Q: The target is a bacterial tetratricopeptide repeat protein: MNVDEHIQRARELLARNQPEMAESALSDAIDAAIAAEDIVLLTRARFALGELLFHQGRDAEAVPYLQAVVRTERVDGAVDVEVKASARMLRQIRGIEPRE

The starting minibinder is: MTLLEKDIEVAKRAIAEYREDAEEYEKKAKKADGDAKAKYLKLKAPYESLAKEWEILLKKYEKELAQ

Here is the predicted structure of the unmutated complex.
């Protein structure tokens, strides 16, 4: 199962209100991205997990994954959307911007 | 600078920063006891994991650069 399939499974599990299983699926996505040796896919998997943790109010656990995304800036812009979203979530965790 | 060289730079910086963050949680855990200590050790763990993941990628990138 590839990275994208693990992420899609996590989204389906969240839609069914099974966030613990969704978190496990995203851990599988990270493992698959490491095996693929693909930094873009790894960054997307880390973003998905950081976003899930952030949405659950698990801020301290979300921070390392969101930071990993921000630190993976690329000149080709491949993860710019994820970087911007992660930076915003980090500012919200710090209380610099309001949560909505 | 090539994408490979940029990826190496990113990996090296990330490893250093995550190890520093893990060490900060370790220091807090050493000063704490009971539930607070357990919470700091739990918070340290993802920083250690992320550093190790970056080390795997760094080894791959450095090998590619040498080719």
């Amino acid at each position: 199962m590839n990275v994208d399939e693990h992420i899609q499974r996590a989204r389906e599990l969240l839609a069914r209100n099974q966030p613990e299983m969704a978190e496990s699926a995203l851990s599988d996505a990270i493992d698959a991205a490491i095996a693929a040796e693909d930094i873009v896919l790894l960054t997307r998997a880390r973003f998905a997990l950081g976003e899930l943790l952030f949405h659950q109010g698990r801020d301290a656990e979300a921070v390392p994954y969101l930071q990993a995304v921000v630190r993976t800036e690329r000149v080709d812009g491949a993860v710019d959307v994820e970087v911007k979203a992660s930076a915003r979530m980090l500012r919200q965790i710090r209380g610099i911007e309001p949560r909505e | 600078m090539t994408l490979l060289e940029k990826d190496i730079e990113v990996a090296k910086r990330a490893i250093a920063e995550y190890r520093e963050d893990a060490e900060e949680y370790e220091k807090k855990a050493k000063k704490a006891d009971g539930d607070a200590k357990a919470k700091y050790l739990k918070l340290k763990a993802p920083y250690e994991s992320l550093a190790k993941e970056w080390e795997i990628l760094l080894k791959k990138y450095e090998k590619e650069l040498a080719q």

A: All structures and outcomes discussed here are computed predictions, not measurements.

Q: Binder Val10 grazes target Arg71, and Leu50 rests against target Arg46 and Pro64. What if both become Lys?

A: The variant scores far below the starting design, with no reliable placement on the target. Charge may be unwelcome at these hydrophobic positions, though neither mutation is tested alone.

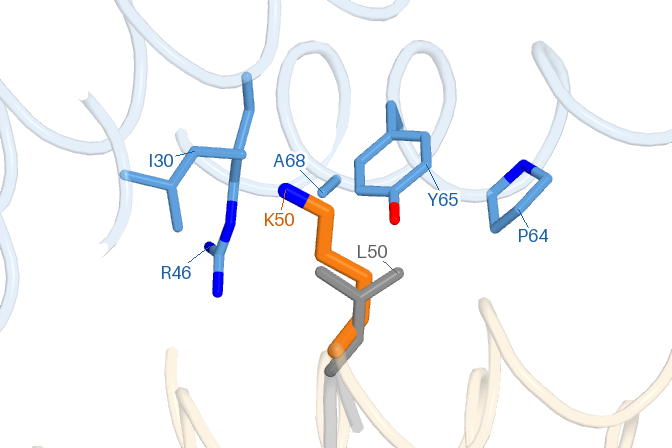
Leu50 to Lys, overlaid on the earlier pose, with the old side chain gray, the new orange, and target Ile30, Arg46, Pro64, Tyr65 and Ala68 blue. Only one of the repeated predictions is pictured each time, with dashes for its possible hydrogen bonds; a bond that most other predictions lack is treated as absent in the text.

Q: What about Asp7 to Ile, where Asp forms a salt bridge with target Arg74?

A: It scores below the start, and its docking is uncertain. Losing the charge pair is a plausible cause.

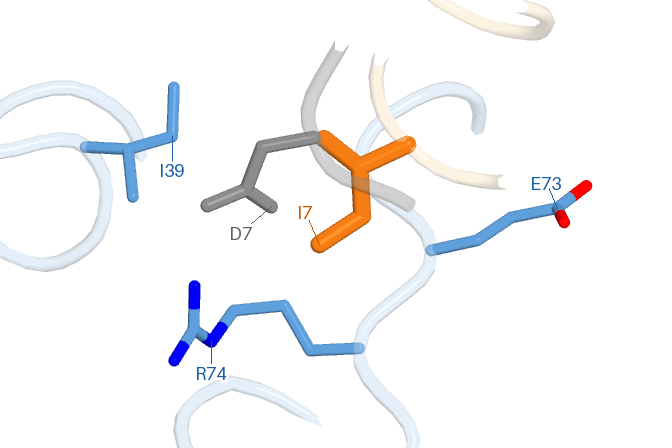
Asp7 to Ile, with target Ile39, Glu73 and Arg74.

Q: Binder Leu57 leans on target Ile39, which binder Tyr61 only brushes. How do Leu57 to Arg and Tyr61 to Ile fare?

A: Together they score below the start, which remains the incumbent. No dependable pose emerges; perhaps Arg suits the hydrophobic Ile39 poorly.

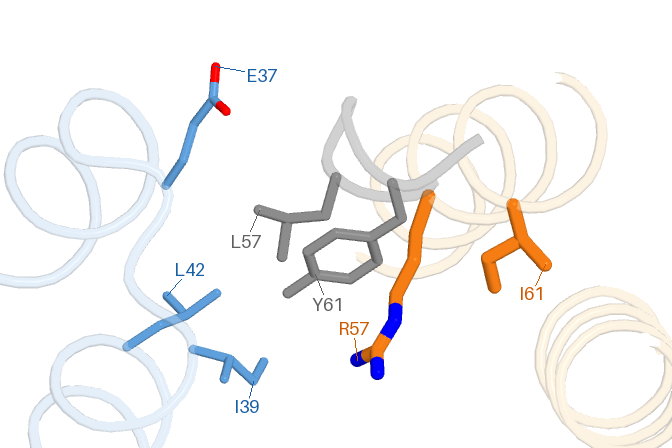
Leu57 to Arg and Tyr61 to Ile, with target Glu37, Ile39 and Leu42.

Q: And Leu57 to Phe, at that same Ile39 contact?

A: This scores far above the start and becomes the incumbent. Phe keeps target Ile39 and also reaches Glu37, Asp38 and Leu42, so the broad ring probably covers surface that Leu leaves open.

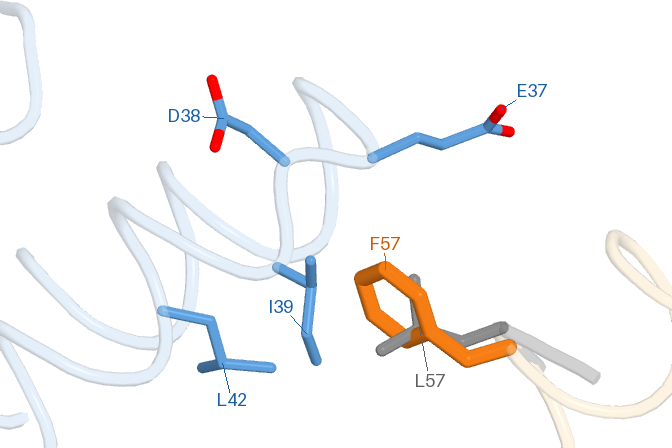
Leu57 to Phe, with target Glu37, Asp38, Ile39 and Leu42.

Q: Binder Pro46 lies against target Pro64 and Tyr65, while Trp54 now just skims target Arg46, Ala68 and Thr72. What do Pro46 to Thr and Trp54 to Phe do?

A: The pair scores far above the incumbent, and both carry forward. Thr keeps Pro's partners, and Phe settles against Ala68 and Thr72. Elsewhere, binder Val10 engages target Arg71, and binder Lys42 forms a salt bridge with target Glu61. Removing proline may relax the second helix, and the smaller ring may seat better, but the credit cannot be divided.

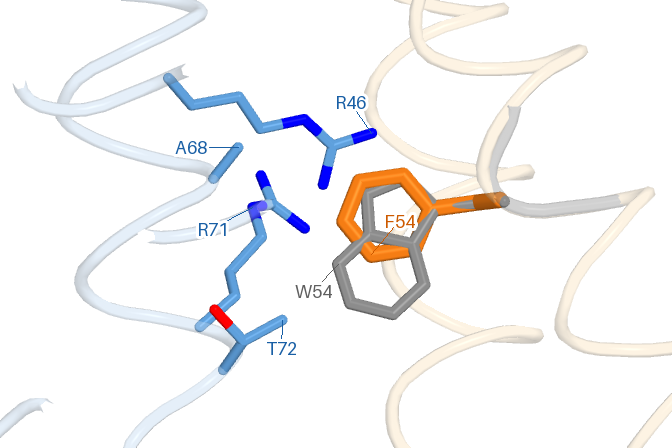
Trp54 to Phe, with target Arg46, Ala68, Arg71 and Thr72.

Q: On the binder's first helix, Ala14 touches target Arg71. What happens with Ala14 to Ile?

A: It scores far below the incumbent. Ile still touches Arg71, and binder Tyr18 and Phe54 gain target Ala68 and Arg46 respectively, but binder Val10 loses Arg71. The extra bulk may disturb how that arginine lies along the helix.

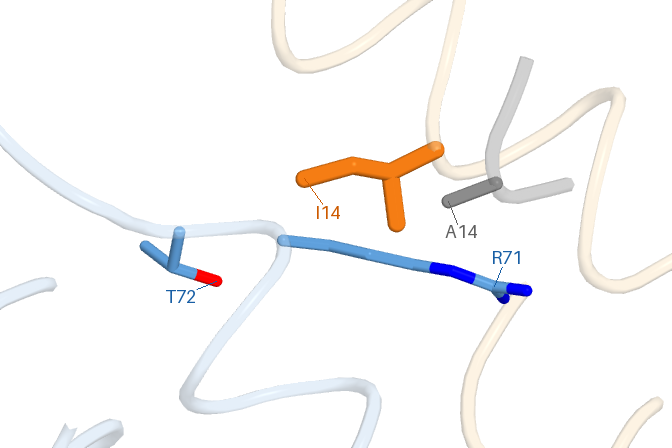
Ala14 to Ile, with target Arg71 and Thr72.

Q: Next are Glu17 to Asp and Leu50 to Ile. Glu lies against target Arg71 in a salt bridge, and Leu contacts target Arg46, Pro64 and Tyr65.

A: This variant scores above the incumbent and replaces it. Asp preserves both interactions with Arg71, Ile retains Pro64 and Tyr65 but not Arg46, and binder Ala14 eases off Arg71. The contacts do not explain the gain.

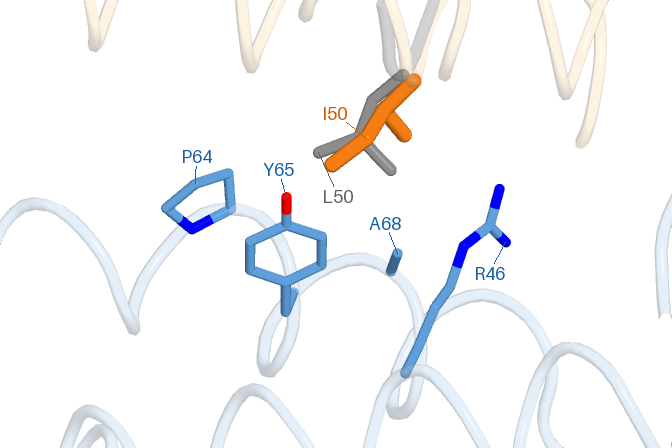
Leu50 to Ile, with target Arg46, Pro64, Tyr65 and Ala68.

Q: Binder Tyr47 meets target Pro64, and Glu53 touches target Ile34 while pairing with Arg46. What of Tyr47 to Pro with Glu53 to Asp?

A: They score below the incumbent. Asp keeps both partners, but Pro makes no lasting contact. Binder Tyr18 also loses target Arg71, and binder Lys42 and Leu43 lose target Glu61, suggesting that proline distorts the helix.

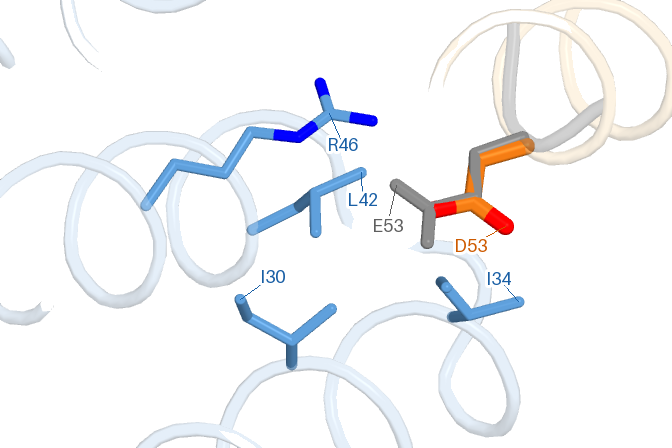
Glu53 to Asp, with target Ile30, Ile34, Leu42 and Arg46.

Q: How about Thr46 to Gly and Phe57 to Tyr? Thr sits on target Pro64 and Tyr65, and Phe on the target's Ile39 patch.

A: The result scores far below the incumbent, without a trustworthy pose. Gly could loosen the helix, or the added hydroxyl could fit the patch poorly.

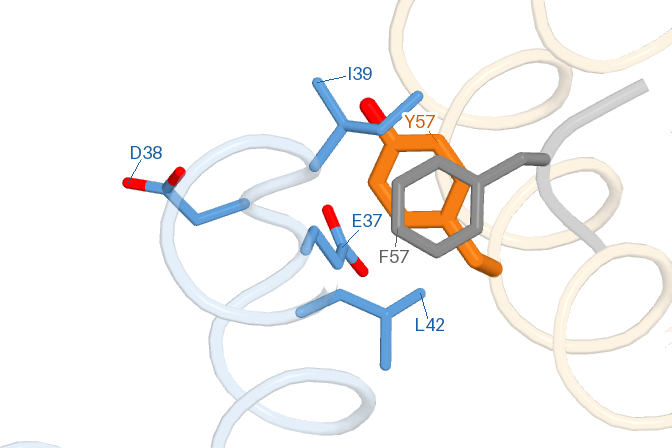
Phe57 to Tyr, with target Glu37, Asp38, Ile39 and Leu42.

Q: And Val10 to Ala with Phe57 to Leu, at the contacts with target Arg71 and that same patch?

A: That combination scores below the incumbent. Leu reaches only Ile39, Ala has no stable partner, and binder Tyr18 slips off Arg71. Both smaller side chains probably leave surface uncovered.

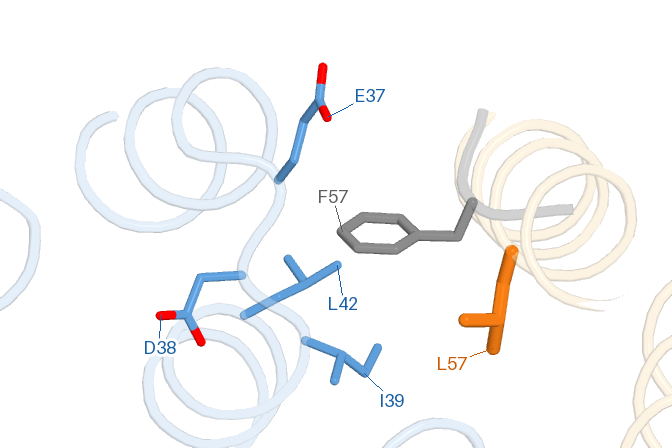
Phe57 to Leu, with target Glu37, Asp38, Ile39 and Leu42.

Q: Binder Leu3 touches target Val75, and Asp17 pairs with target Arg71. What follows from Leu3 to Ala and Asp17 to Ser?

A: The variant scores about level with the incumbent, which stays. Ala gives up Val75 and binder Tyr18 loses Arg71, while Ser hydrogen-bonds to that arginine. The Val75 contact seems dispensable, and a hydrogen bond may stand in for the salt bridge.

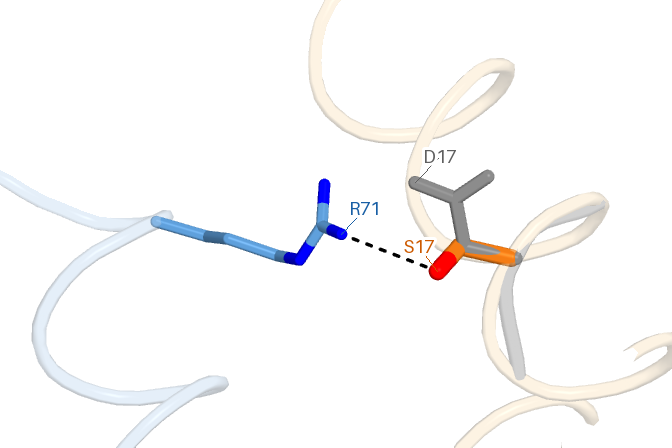
Asp17 to Ser, with target Arg71.

Q: What about Glu53 to Leu and Lys60 to Glu? Glu53 engages target Ile34 and Arg46, and Lys60 rests on target Glu37.

A: They score far below the incumbent. Leu keeps Ile34 without the salt bridge, Glu60 holds no contact, and binder Phe57 loses target Asp38, although binder Ala14 and Phe54 gain target Arg71. The missing charge pair and repulsion near Glu37 are both plausible causes.

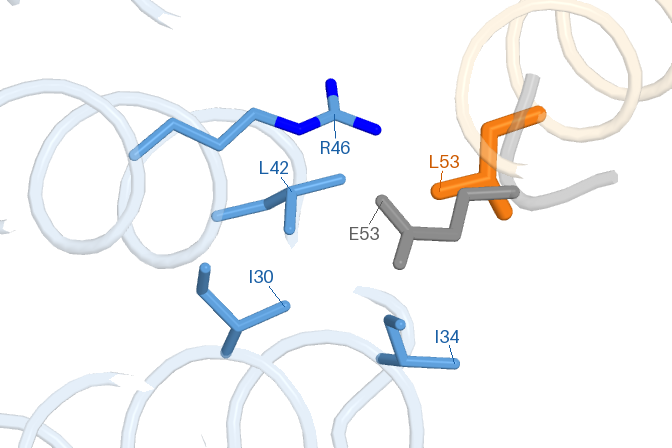
Glu53 to Leu, with target Ile30, Ile34, Leu42 and Arg46.

Q: Binder Phe54 covers target Ala68 and Thr72. How does Phe54 to Glu compare?

A: It scores far below the incumbent. Glu forms a salt bridge with target Arg46, but the ring's contacts vanish, and binder Val10 and Asp17 no longer press against target Arg71. A new charge pair apparently cannot replace this hydrophobic packing.

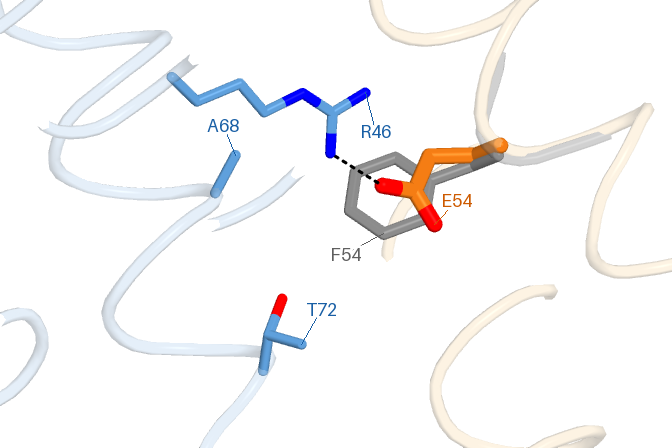
Phe54 to Glu, with target Arg46, Ala68 and Thr72.

Q: Consider Ala14 to Ser and Leu43 to Met. Ala now hardly reaches target Arg71, and Leu lies on target Ala60 and Glu61.

A: This scores roughly even with the incumbent and is not kept. Ser hydrogen-bonds to Arg71 and Met adds target Pro64, so extra contacts need not improve predicted binding.

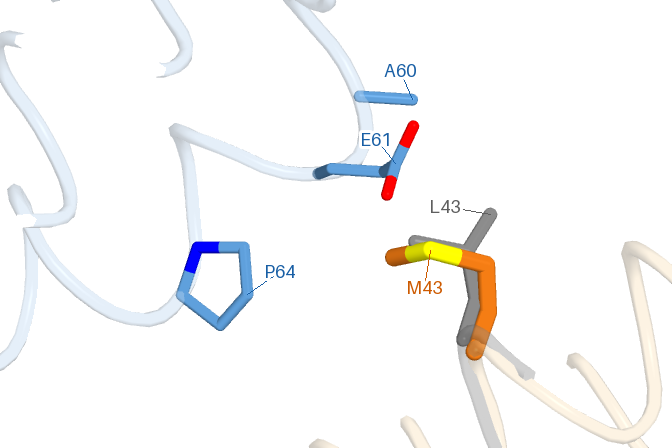
Leu43 to Met, with target Ala60, Glu61 and Pro64.

Q: Binder Lys42 pairs with target Glu61, close to the target's positive Arg58. What does Lys42 to Arg do?

A: It scores about the same, so Lys stays. Arg makes no persistent contact, which suggests the salt bridge is worth little, perhaps offset by repulsion from Arg58.

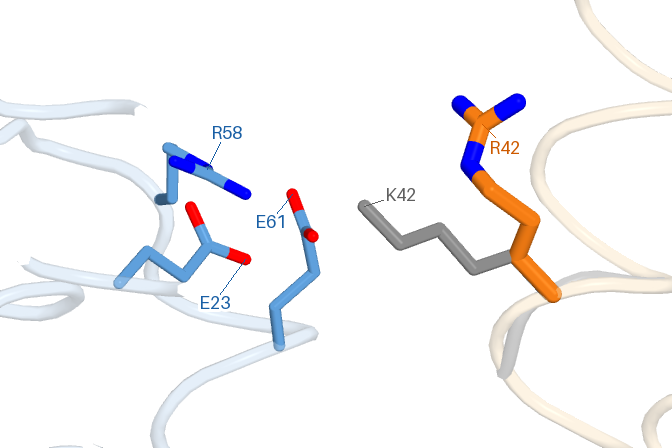
Lys42 to Arg, with target Glu23, Arg58 and Glu61.

Q: And Ala14 to Trp with Lys42 to His, at the faint contact with target Arg71 and the bridge to target Glu61?

A: The pair scores below the incumbent. Trp lies against Arg71 and hydrogen-bonds to its backbone, while His touches and hydrogen-bonds to Glu61. However, binder Val10 and Asp17 lose their packing against Arg71, and binder Phe54 loses target Thr72. As with Ile, bulk at position 14 may displace useful contacts.

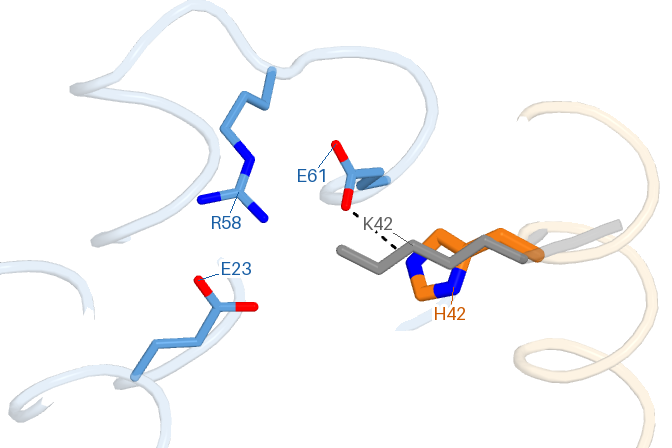
Lys42 to His, with target Glu23, Arg58 and Glu61.

Q: Which design is best overall?

A: The incumbent carrying Glu17 to Asp, Pro46 to Thr, Leu50 to Ile, Trp54 to Phe and Leu57 to Phe. It scores far above the start, with a confidently predicted interface. Its sequence is: MTLLEKDIEVAKRAIADYREDAEEYEKKAKKADGDAKAKYLKLKATYESIAKEFEIFLKKYEKELAQ

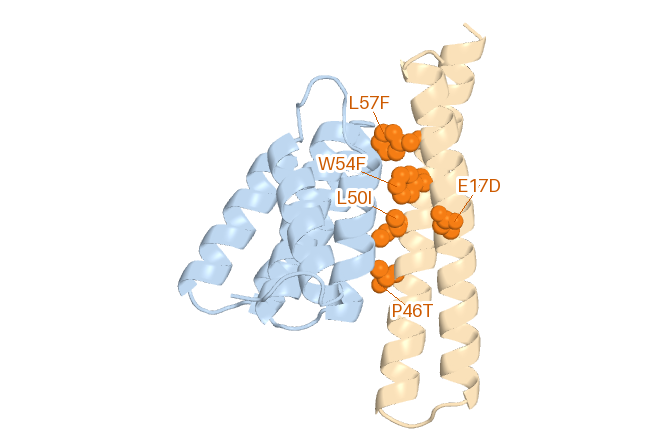
The final complex, with the target pale blue, the binder pale orange, and side chains that differ from the start as orange spheres.

Q: What does this target want from a binder?

A: The predictions favor a largely hydrophobic face on the second helix. The clearest case is Phe57 on the target's Ile39 patch, joined by Phe54 over target Ala68 and Thr72. Binder Thr46, Tyr47 and Ile50 gather around target Pro64, while binder Tyr18, never varied, hydrogen-bonds to the backbone there.

They also favor an acidic residue at binder position 53 facing target Arg46. Around target Arg71, they favor Val at 10, a small residue at 14, and an acidic or hydrogen-bonding one at 17.

They disfavor bulk at 14, Glu at 54 and, in the starting design, Ile for Asp7. With less certainty, since these mutations come in pairs, they also disfavor Lys at 10 or 50, Gly at 46, Pro at 47, Arg or Tyr at 57, and Glu at 60.